# Fitting a helical minibinder to an acidic surface

How do you grip a surface crowded with carboxylates? Aspartate and glutamate are comfortable in water, and a binder must compensate for any water it strips from them. That was the problem posed by our target, a DUF4259 domain-containing protein from Bacillota.

Here is the target: MGTWNAGIFDDDIALDIKAEFDDALAEGMTVKEATKQILESFEDVLEDDEESPIVYLALAALQLEKGEIQKNIKKKALQIIESEQGMERWEEAGAELLVQRKVILNELKRNLVQR

And the starting minibinder, 66 residues long: SEEARKERIEKRKVVRSILRAVRYEIREIFLKYIKPSGDEELQRLFMERANEFMDELRAELYALIQ

In silico complex, binder last:
């Protein structure tokens, strides 16, 4: 429901974050400013322990793509990956999807620690 | 403008709240009635159709706030 594959952006909340992040950059915001706006804009999602990982993982992936990873975002993303927080959406969607999600998140972890 | 950007954000928050509420209810139905049935084909079909429904709803709601 709102999640159709294992990728970071194969979720409707993550797609909204990407769209708003990209719009903020197109309007002239820096990566740091766009990130702050997303954290404010999605504060309702951030209050939900099952959904808040979607926000941090999306921001980490977006910041990596721009080559401007922030320490606080990296730290939260690594904590989420290592604790396996918020995996219920993929587990409920299917055992194969959960396995694929774990592979995707381990790849993100490797990219984050190399930065 | 700053005012236009804030208005877009607030409208998107409303759409997101609706989509999250609908997803919650569909998930509750799945967990209460579909998953306990033990019917793997029914579970797969329900998830497939629920995702299709959510995609269509998302597109329609975002079109309404254009």
């Amino acid at each position: 429901m709102g999640t159709w594959n294992a990728g970071i952006f194969d979720d409707d909340i993550a797609l909204d974050i990407k769209a708003e992040f990209d719009d903020a950059l197109a309007e002239g915001m820096t990566v740091k400013e766009a990130t702050k706006q997303i954290l404010e804009s999605f504060e309702d999602v951030l209050e939900d322990d099952e959904e808040s990982p979607i926000v941090y993982l999306a921001l980490a992936a977006l910041q990596l793509e721009k080559g401007e990873i922030q320490k606080n975002i990296k730290k939260k993303a690594l904590q989420i990956i290592e604790s396996e927080q918020g995996m219920e959406r993929w587990e409920e969607a299917g055992a194969e999807l959960l396995v694929q999600r774990k592979v995707i998140l381990n790849e993100l972890k490797r990219n984050l620690v190399q930065r | 403008s700053e005012e236009a950007r804030k208005e877009r954000i607030e409208k998107r928050k409303v759409v997101r709240s609706i989509l999250r509420a609908v997803r919650y209810e569909i998930r509750e139905i799945f967990l209460k009635y579909i998953k306990p049935s033990g019917d793997e084909e029914l579970q797969r079909l329900f998830m497939e159709r629920a995702n299709e429904f959510m995609d269509e709803l998302r597109a329609e709601l975002y079109a309404l706030i254009q």

Every structure and outcome that follows was predicted by computer, and none was measured.

## Round 1: F30Y

The binder's Phe30, on its first helix, only grazed target Glu92. Against the starting design, F30Y was predicted to be about equivalent. The tyrosine settled against target Met1, but binder Arg5 lost its salt bridge to target Glu27, perhaps cancelling any gain. The starting design stayed.

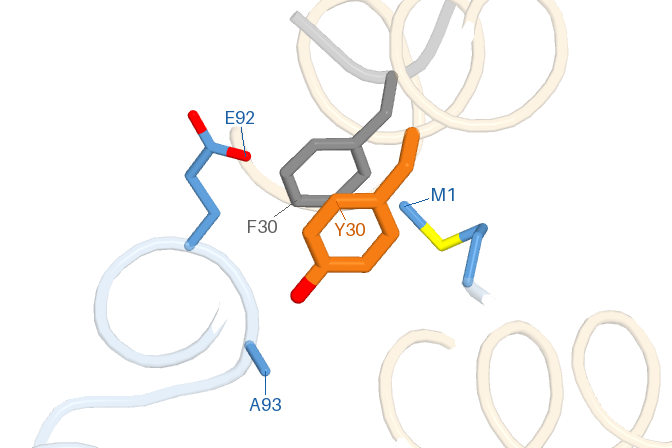
F30Y, with the old side chain gray, the new one orange, and target Met1, Glu92 and Ala93 blue. Here and below, any dashes link polar atoms that lie close in one sampled model; the text goes by what most predictions agree on, which may be fewer bonds.

## Round 2: A50Y, N51R and R58K

On the binder's second helix, Ala50 touched target Met1, Asn51 hydrogen-bonded to the target's N-terminal backbone, and Arg58 paired with its Asp16. What these replacements did, basically, was reduce predicted binding. No reliable pose emerged, so crowding by the larger side chains is only a guess.

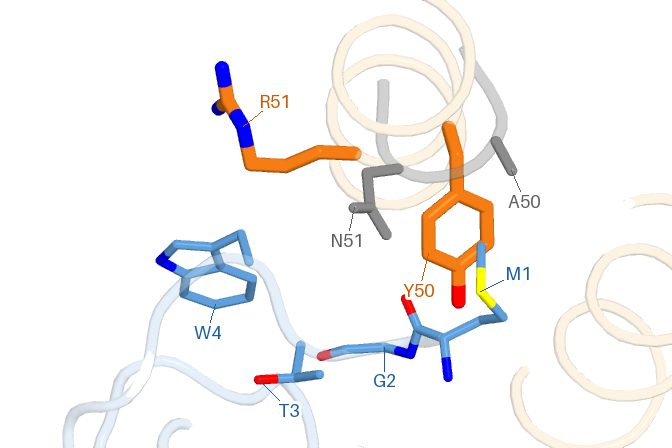
N51R and A50Y beside target Met1, Gly2, Thr3 and Trp4.

## Round 3: R16I and R58K

Binder Arg16, on the first helix, bridged target Glu20 and Asp44, while Arg58 paired with target Asp16. When assessed, the modelled variant performed much like the starting design. The pose shifted, with isoleucine against target Ser41 and Phe42 and lysine keeping the Asp16 pairing. That rearrangement may have offset the lost bridges.

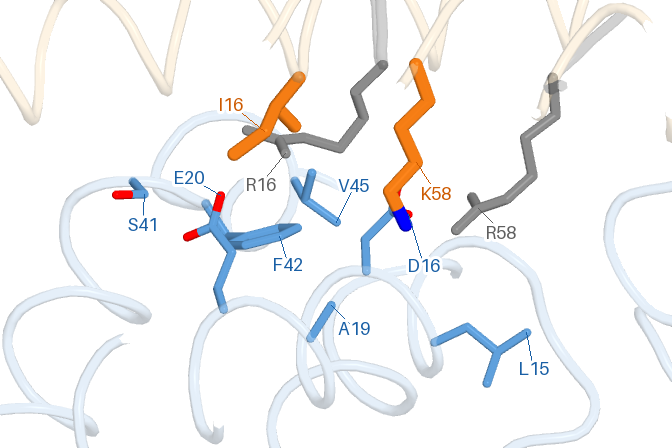
R16I and R58K near target Asp16, Glu20, Ser41 and Phe42.

## Round 4: L31K

Leu31, on the binder's first helix, hardly reached target Glu92. In silico, L31K was expected to raise affinity, and it was carried forward. Lysine lay against Glu92 without forming a salt bridge. Its charge may have suited the acidic surroundings, though contacts also changed elsewhere.

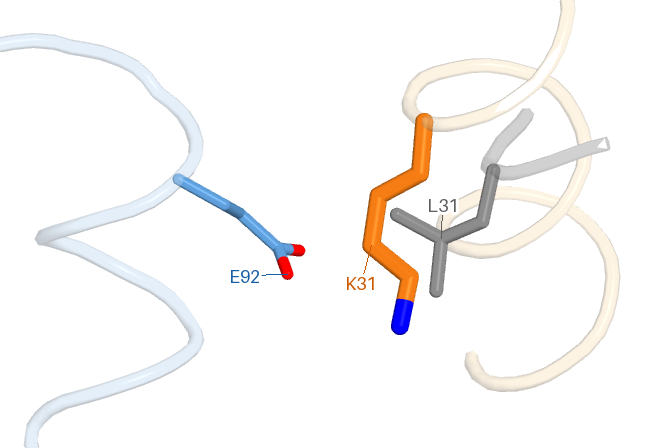
L31K beside target Glu92.

## Round 5: R20F

Midway along the first helix, binder Arg20 formed salt bridges with target Asp44, Asp48 and Glu51. Versus the best design so far, R20F was predicted to bind far more weakly. No dependable pose remained. A phenyl ring cannot pair with carboxylates, which probably explains the loss.

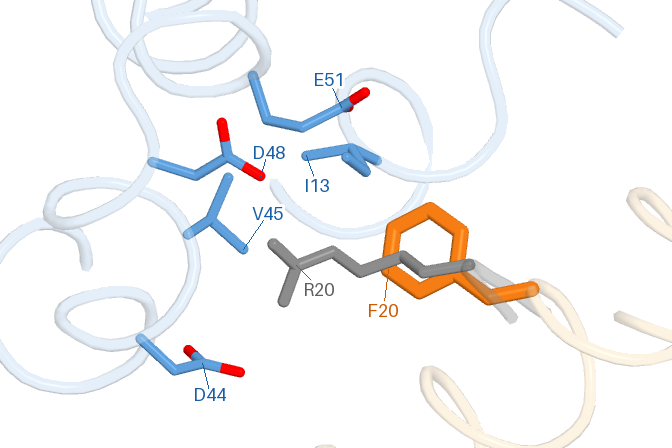
R20F among target Ile13, Asp44, Val45, Asp48 and Glu51.

## Round 6: M47E

Met47, on the binder's second helix, rested on target Trp4 and Ala93. The effect of M47E was to reduce computed binding. Glutamate kept touching Trp4 and even hydrogen-bonded to it, but left Ala93. One hydrogen bond probably could not repay the cost of putting a charge in a greasy patch.

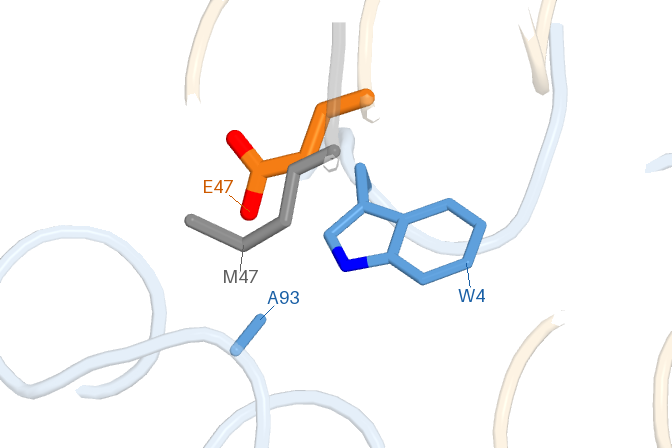
M47E beside target Trp4 and Ala93.

## Round 7: S17N, R23E and F30L

Along the binder's first helix, Ser17 skimmed target Asp44, Arg23 bridged target Asp12 and Glu51, and Phe30 now covered target Trp4 and Ala93. With all three replaced, the binder was predicted to underperform the best design so far. Glu23 paired with target Arg89 but approached the target's negative Asp11, while Leu30 lost the tryptophan. Either could have hurt.

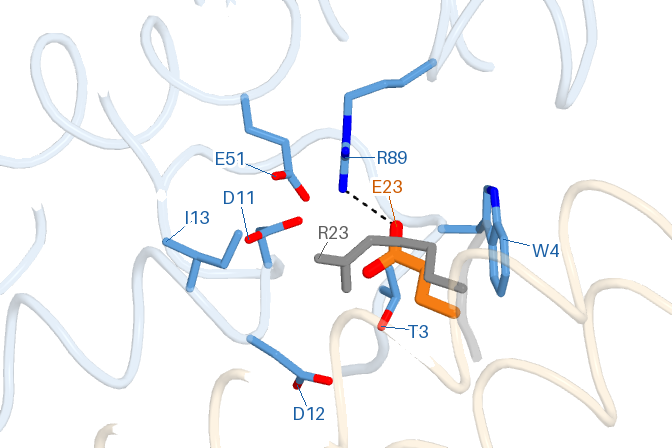
R23E near target Asp11, Asp12, Glu51 and Arg89.

## Round 8: R23H, F30H and F46G

Binder Arg23 held those same bridges, while Phe30 and the second helix's Phe46 both met target Trp4. In silico, these replacements lowered affinity sharply. The pose moved, His23 hydrogen-bonded to target Arg89, and neither His30 nor Gly46 held Trp4. Lost aromatic packing is a plausible cause, and glycine may also have loosened the helix.

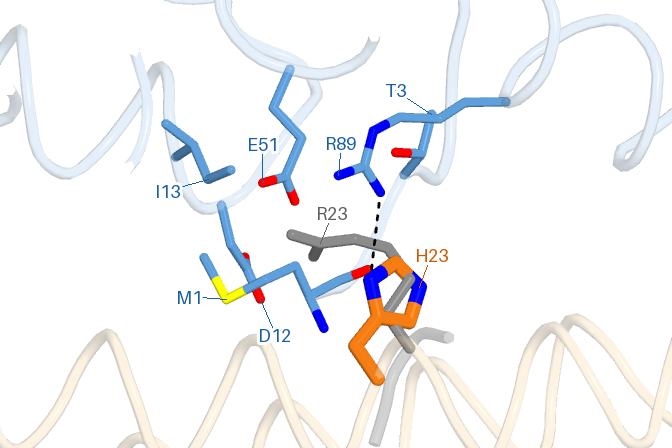
R23H near target Met1, Asp12, Glu51 and Arg89.

## Round 9: N51F

Binder Asn51 hydrogen-bonded to the backbone of target Thr3 and Trp4. Against the best design so far, N51F gave far weaker predicted binding, with no trustworthy pose. Phenylalanine is larger and its ring cannot make those bonds, suggesting that this spot needs a compact polar group.

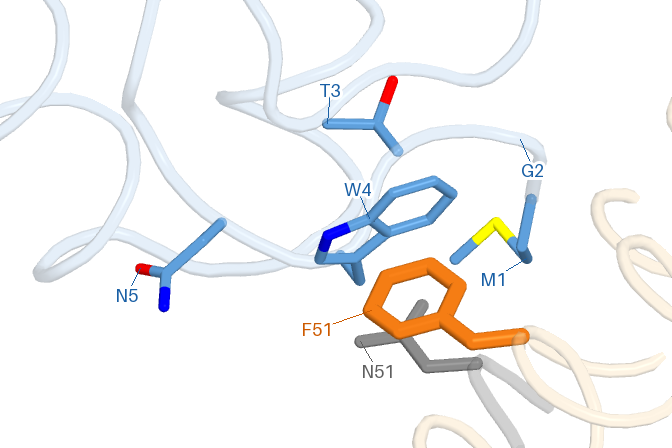
N51F beside target residues Met1 through Asn5.

## Round 10: F30Y and M47I

Binder Phe30 and Met47 each lay against target Trp4 and Ala93. What this pair did was boost predicted binding, and both were kept. The new residues held the same partners, perhaps with a snugger fit. Recall that F30Y alone had changed little. That hints at isoleucine or the combination, but the background had changed and M47I was never tried alone.

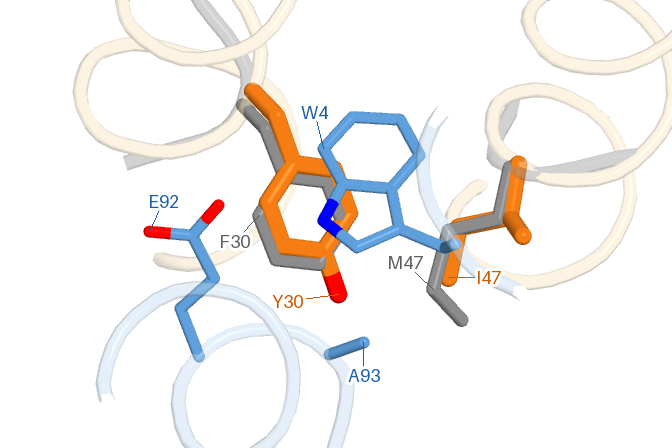
F30Y and M47I around target Trp4, Glu92 and Ala93.

## Round 11: R5Y, K13N, R20K and R58T

Binder Arg5 paired with target Glu27, Arg20 with its acidic cluster, and Arg58 with target Asp16; Lys13 had no steady partner. On assessment, the modelled variant fell far below the best design so far. Lys20 kept target Asp48 and Glu51 but lost Asp44, and the other newcomers scarcely made contact. Shedding several salt bridges together probably mattered.

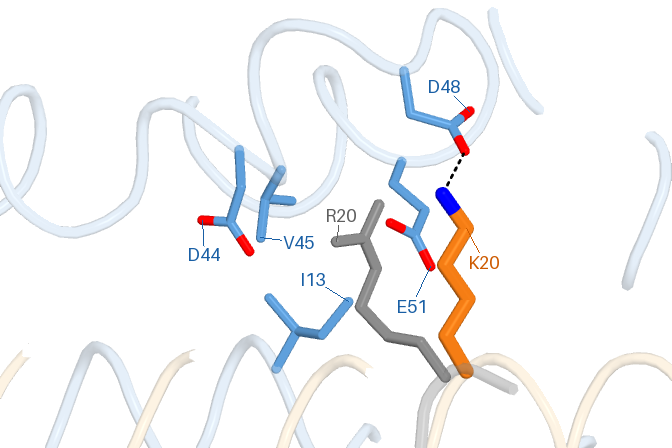
R20K among target Asp44, Asp48 and Glu51.

## Round 12: R20E, R27Q, F46Y and A50G

Binder Arg20 held the acidic cluster, Arg27 bridged target Glu50 and Glu92, and Phe46 and Ala50 touched target Trp4. These replacements were expected to lower affinity greatly. In a shifted pose, both arginines' bridges vanished, and Tyr46 and Gly50 made no lasting contact. Charge repulsion and lost packing may both have contributed.

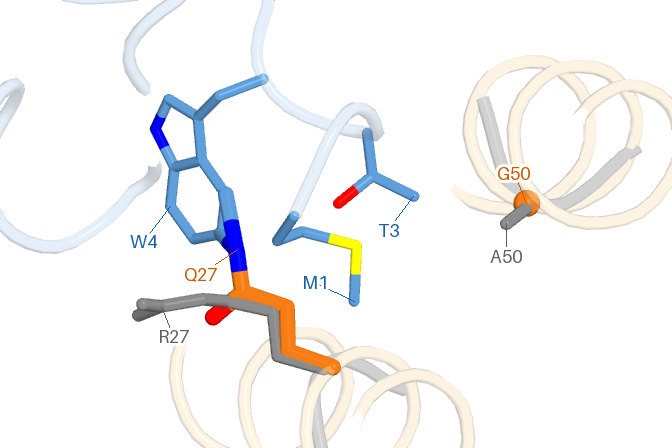
R27Q and A50G near target Met1, Thr3 and Trp4, with the old binder laid onto the new pose.

## Round 13: R5F, R23Q and K31L

Binder Arg5 engaged target Glu27 and Gln37, and Lys31 touched target Glu92. Binder Arg23 bridged acids but sat near the target's positive Arg89. Versus the best design so far, this variant was predicted to be stronger, and all three replacements went forward, undoing L31K.

Phe5 spread across target Asp23, Ala24, Glu27, Met29 and Gln37. Gln23 hydrogen-bonded to Arg89, and Leu31 still touched Glu92. Broader packing and relief of repulsion are both plausible, though neither was isolated.

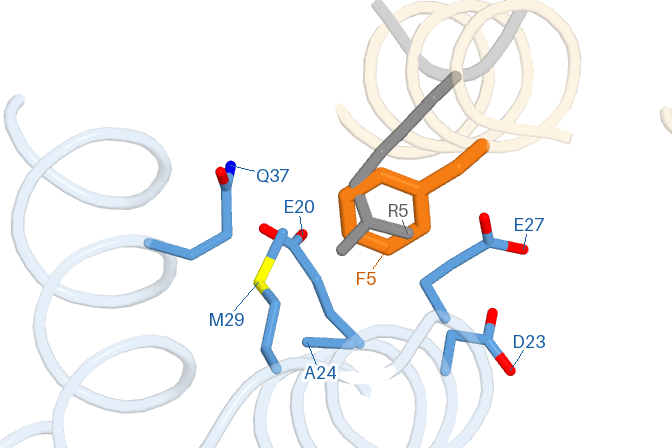
R5F against target Asp23, Ala24, Glu27, Met29 and Gln37.

## Round 14: S1R, K6T, R58K and Y62N

At the binder's tip, Ser1 brushed target Glu27 and Lys6 had no stable contact. On its second helix, Arg58 bridged target Asp12 and Asp16, and Tyr62 hydrogen-bonded to the latter. Together, the replacements cut predicted binding heavily. Lys58 kept both bridges but lost a backbone hydrogen bond, and Asn62 disengaged. The grip at that end may have slackened.

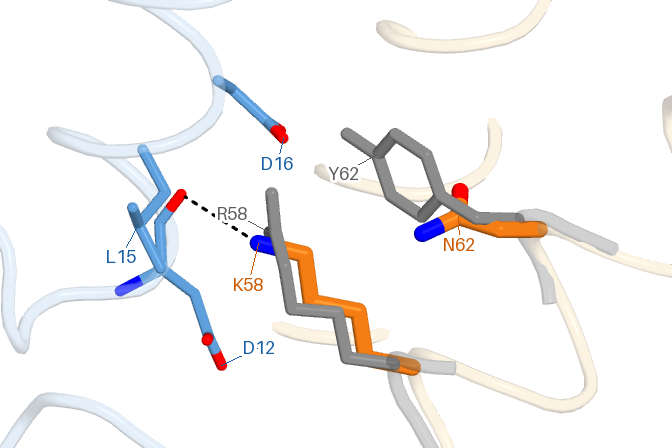
R58K and Y62N near target Asp12, Leu15 and Asp16.

## Round 15: I9V, R20P, L31M and R58L

Binder Ile9 and Leu31 touched target Glu20 and Glu92 respectively, while Arg20 and Arg58 supplied salt bridges. The resulting binder was predicted to trail the best design so far by a wide margin. It found no convincing pose. Two charges were gone, and proline probably disrupted the first helix.

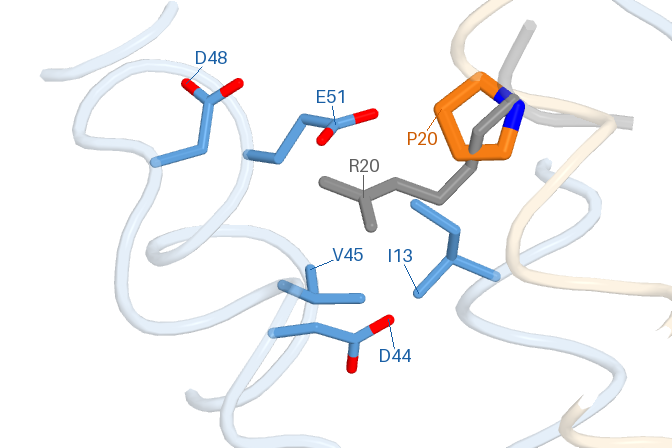
R20P near target Asp44, Asp48 and Glu51, with the variant laid onto the earlier design's pose.

## Round 16: I9K

Ile9, early in the binder's first helix, leaned on target Glu20. In silico, I9K lowered affinity steeply. Lysine touched target Glu20 and Gln37 without forming a salt bridge. These contacts do not explain so large a drop.

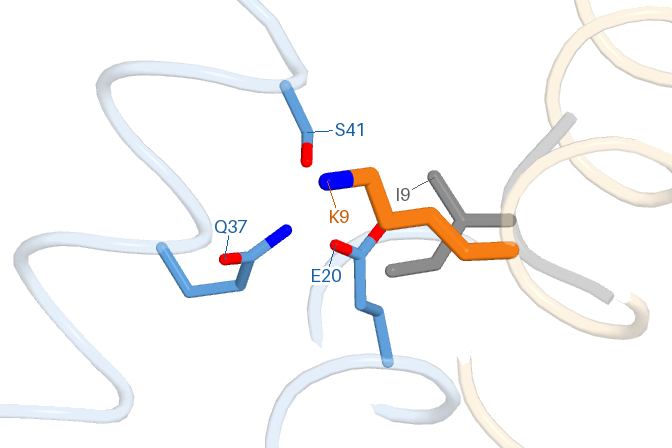
I9K near target Glu20, Gln37 and Ser41.

## Round 17: K13R, S17N, Y24K and Y62W

Binder Lys13 touched target Ser41, Ser17 and Tyr24 lacked steady partners, and Tyr62 hydrogen-bonded to target Asp16. Compared with the best design so far, predicted binding was stronger, and all four were kept.

Arg13 and Lys24 formed salt bridges with target Asp44 and Asp48 respectively, while Asn17 made only glancing contact. Trp62 lay across target Asp16 and Ala19. The new charge pairs and the larger ring may have shared the credit.

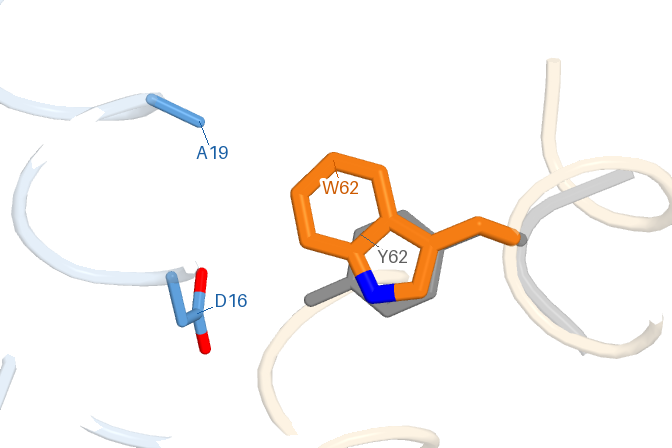
Y62W beside target Asp16 and Ala19.

## Round 18: L19I

Leu19, on the binder's first helix, rested against target Asp12. What L19I did, basically, was reduce predicted binding by a large margin. Isoleucine still touched Asp12, but binder Gln23 left target Thr3 and Arg89 for Asp12. Branching closer to the backbone may have disturbed this neighbor one turn away.

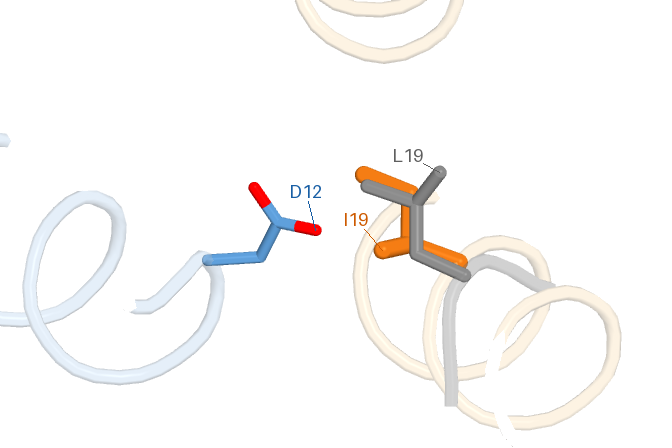
L19I beside target Asp12.

## The design carrying R5F, K13R, S17N, R23Q, Y24K, F30Y, M47I and Y62W

The overall best came from round 17. It had a confidently modelled interface and was predicted to bind far better than the starting design.

Its sequence: SEEAFKERIEKRRVVRNILRAVQKEIREIYLKYIKPSGDEELQRLFIERANEFMDELRAELWALIQ

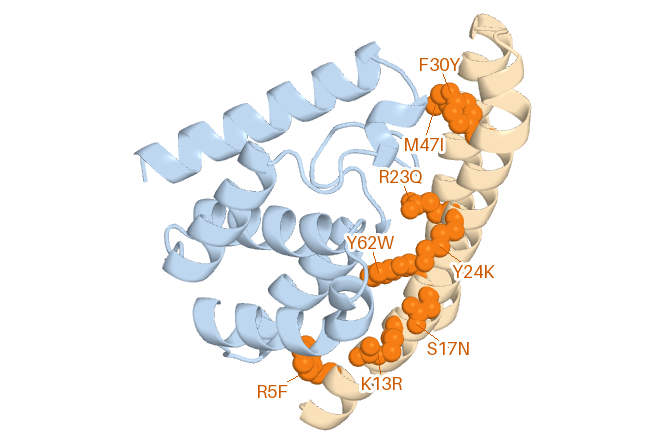
The final complex, with the target pale blue, the binder pale orange, and side chains that differ from the start as orange spheres.

So what does this target want? First, the predictions favored positive charges placed where they could pair with acids. The clearest case was binder Arg20, facing target Asp44 and Glu51, since every variant that replaced it fared far worse. Binder Arg13, Lys24 and Arg27 extended that network, though none was tested alone.

Second, they favored enclosing target Trp4, with aromatic rings at binder positions 30 and 46, a nonpolar side chain at 47, and Asn51 bonding to the adjacent target backbone. Binder Phe5 and Trp62, and a neutral Gln23 beside target Arg89, also belonged to the preferred design, but each arrived in company.

Finally, the predictions argued against an acid at binder position 47, a bulky ring at 51, lysine at 9 and isoleucine at 19. Variants that put glycine or proline into the helices also did poorly. Even on this acidic surface, adding positive charge was no guarantee of better predicted binding.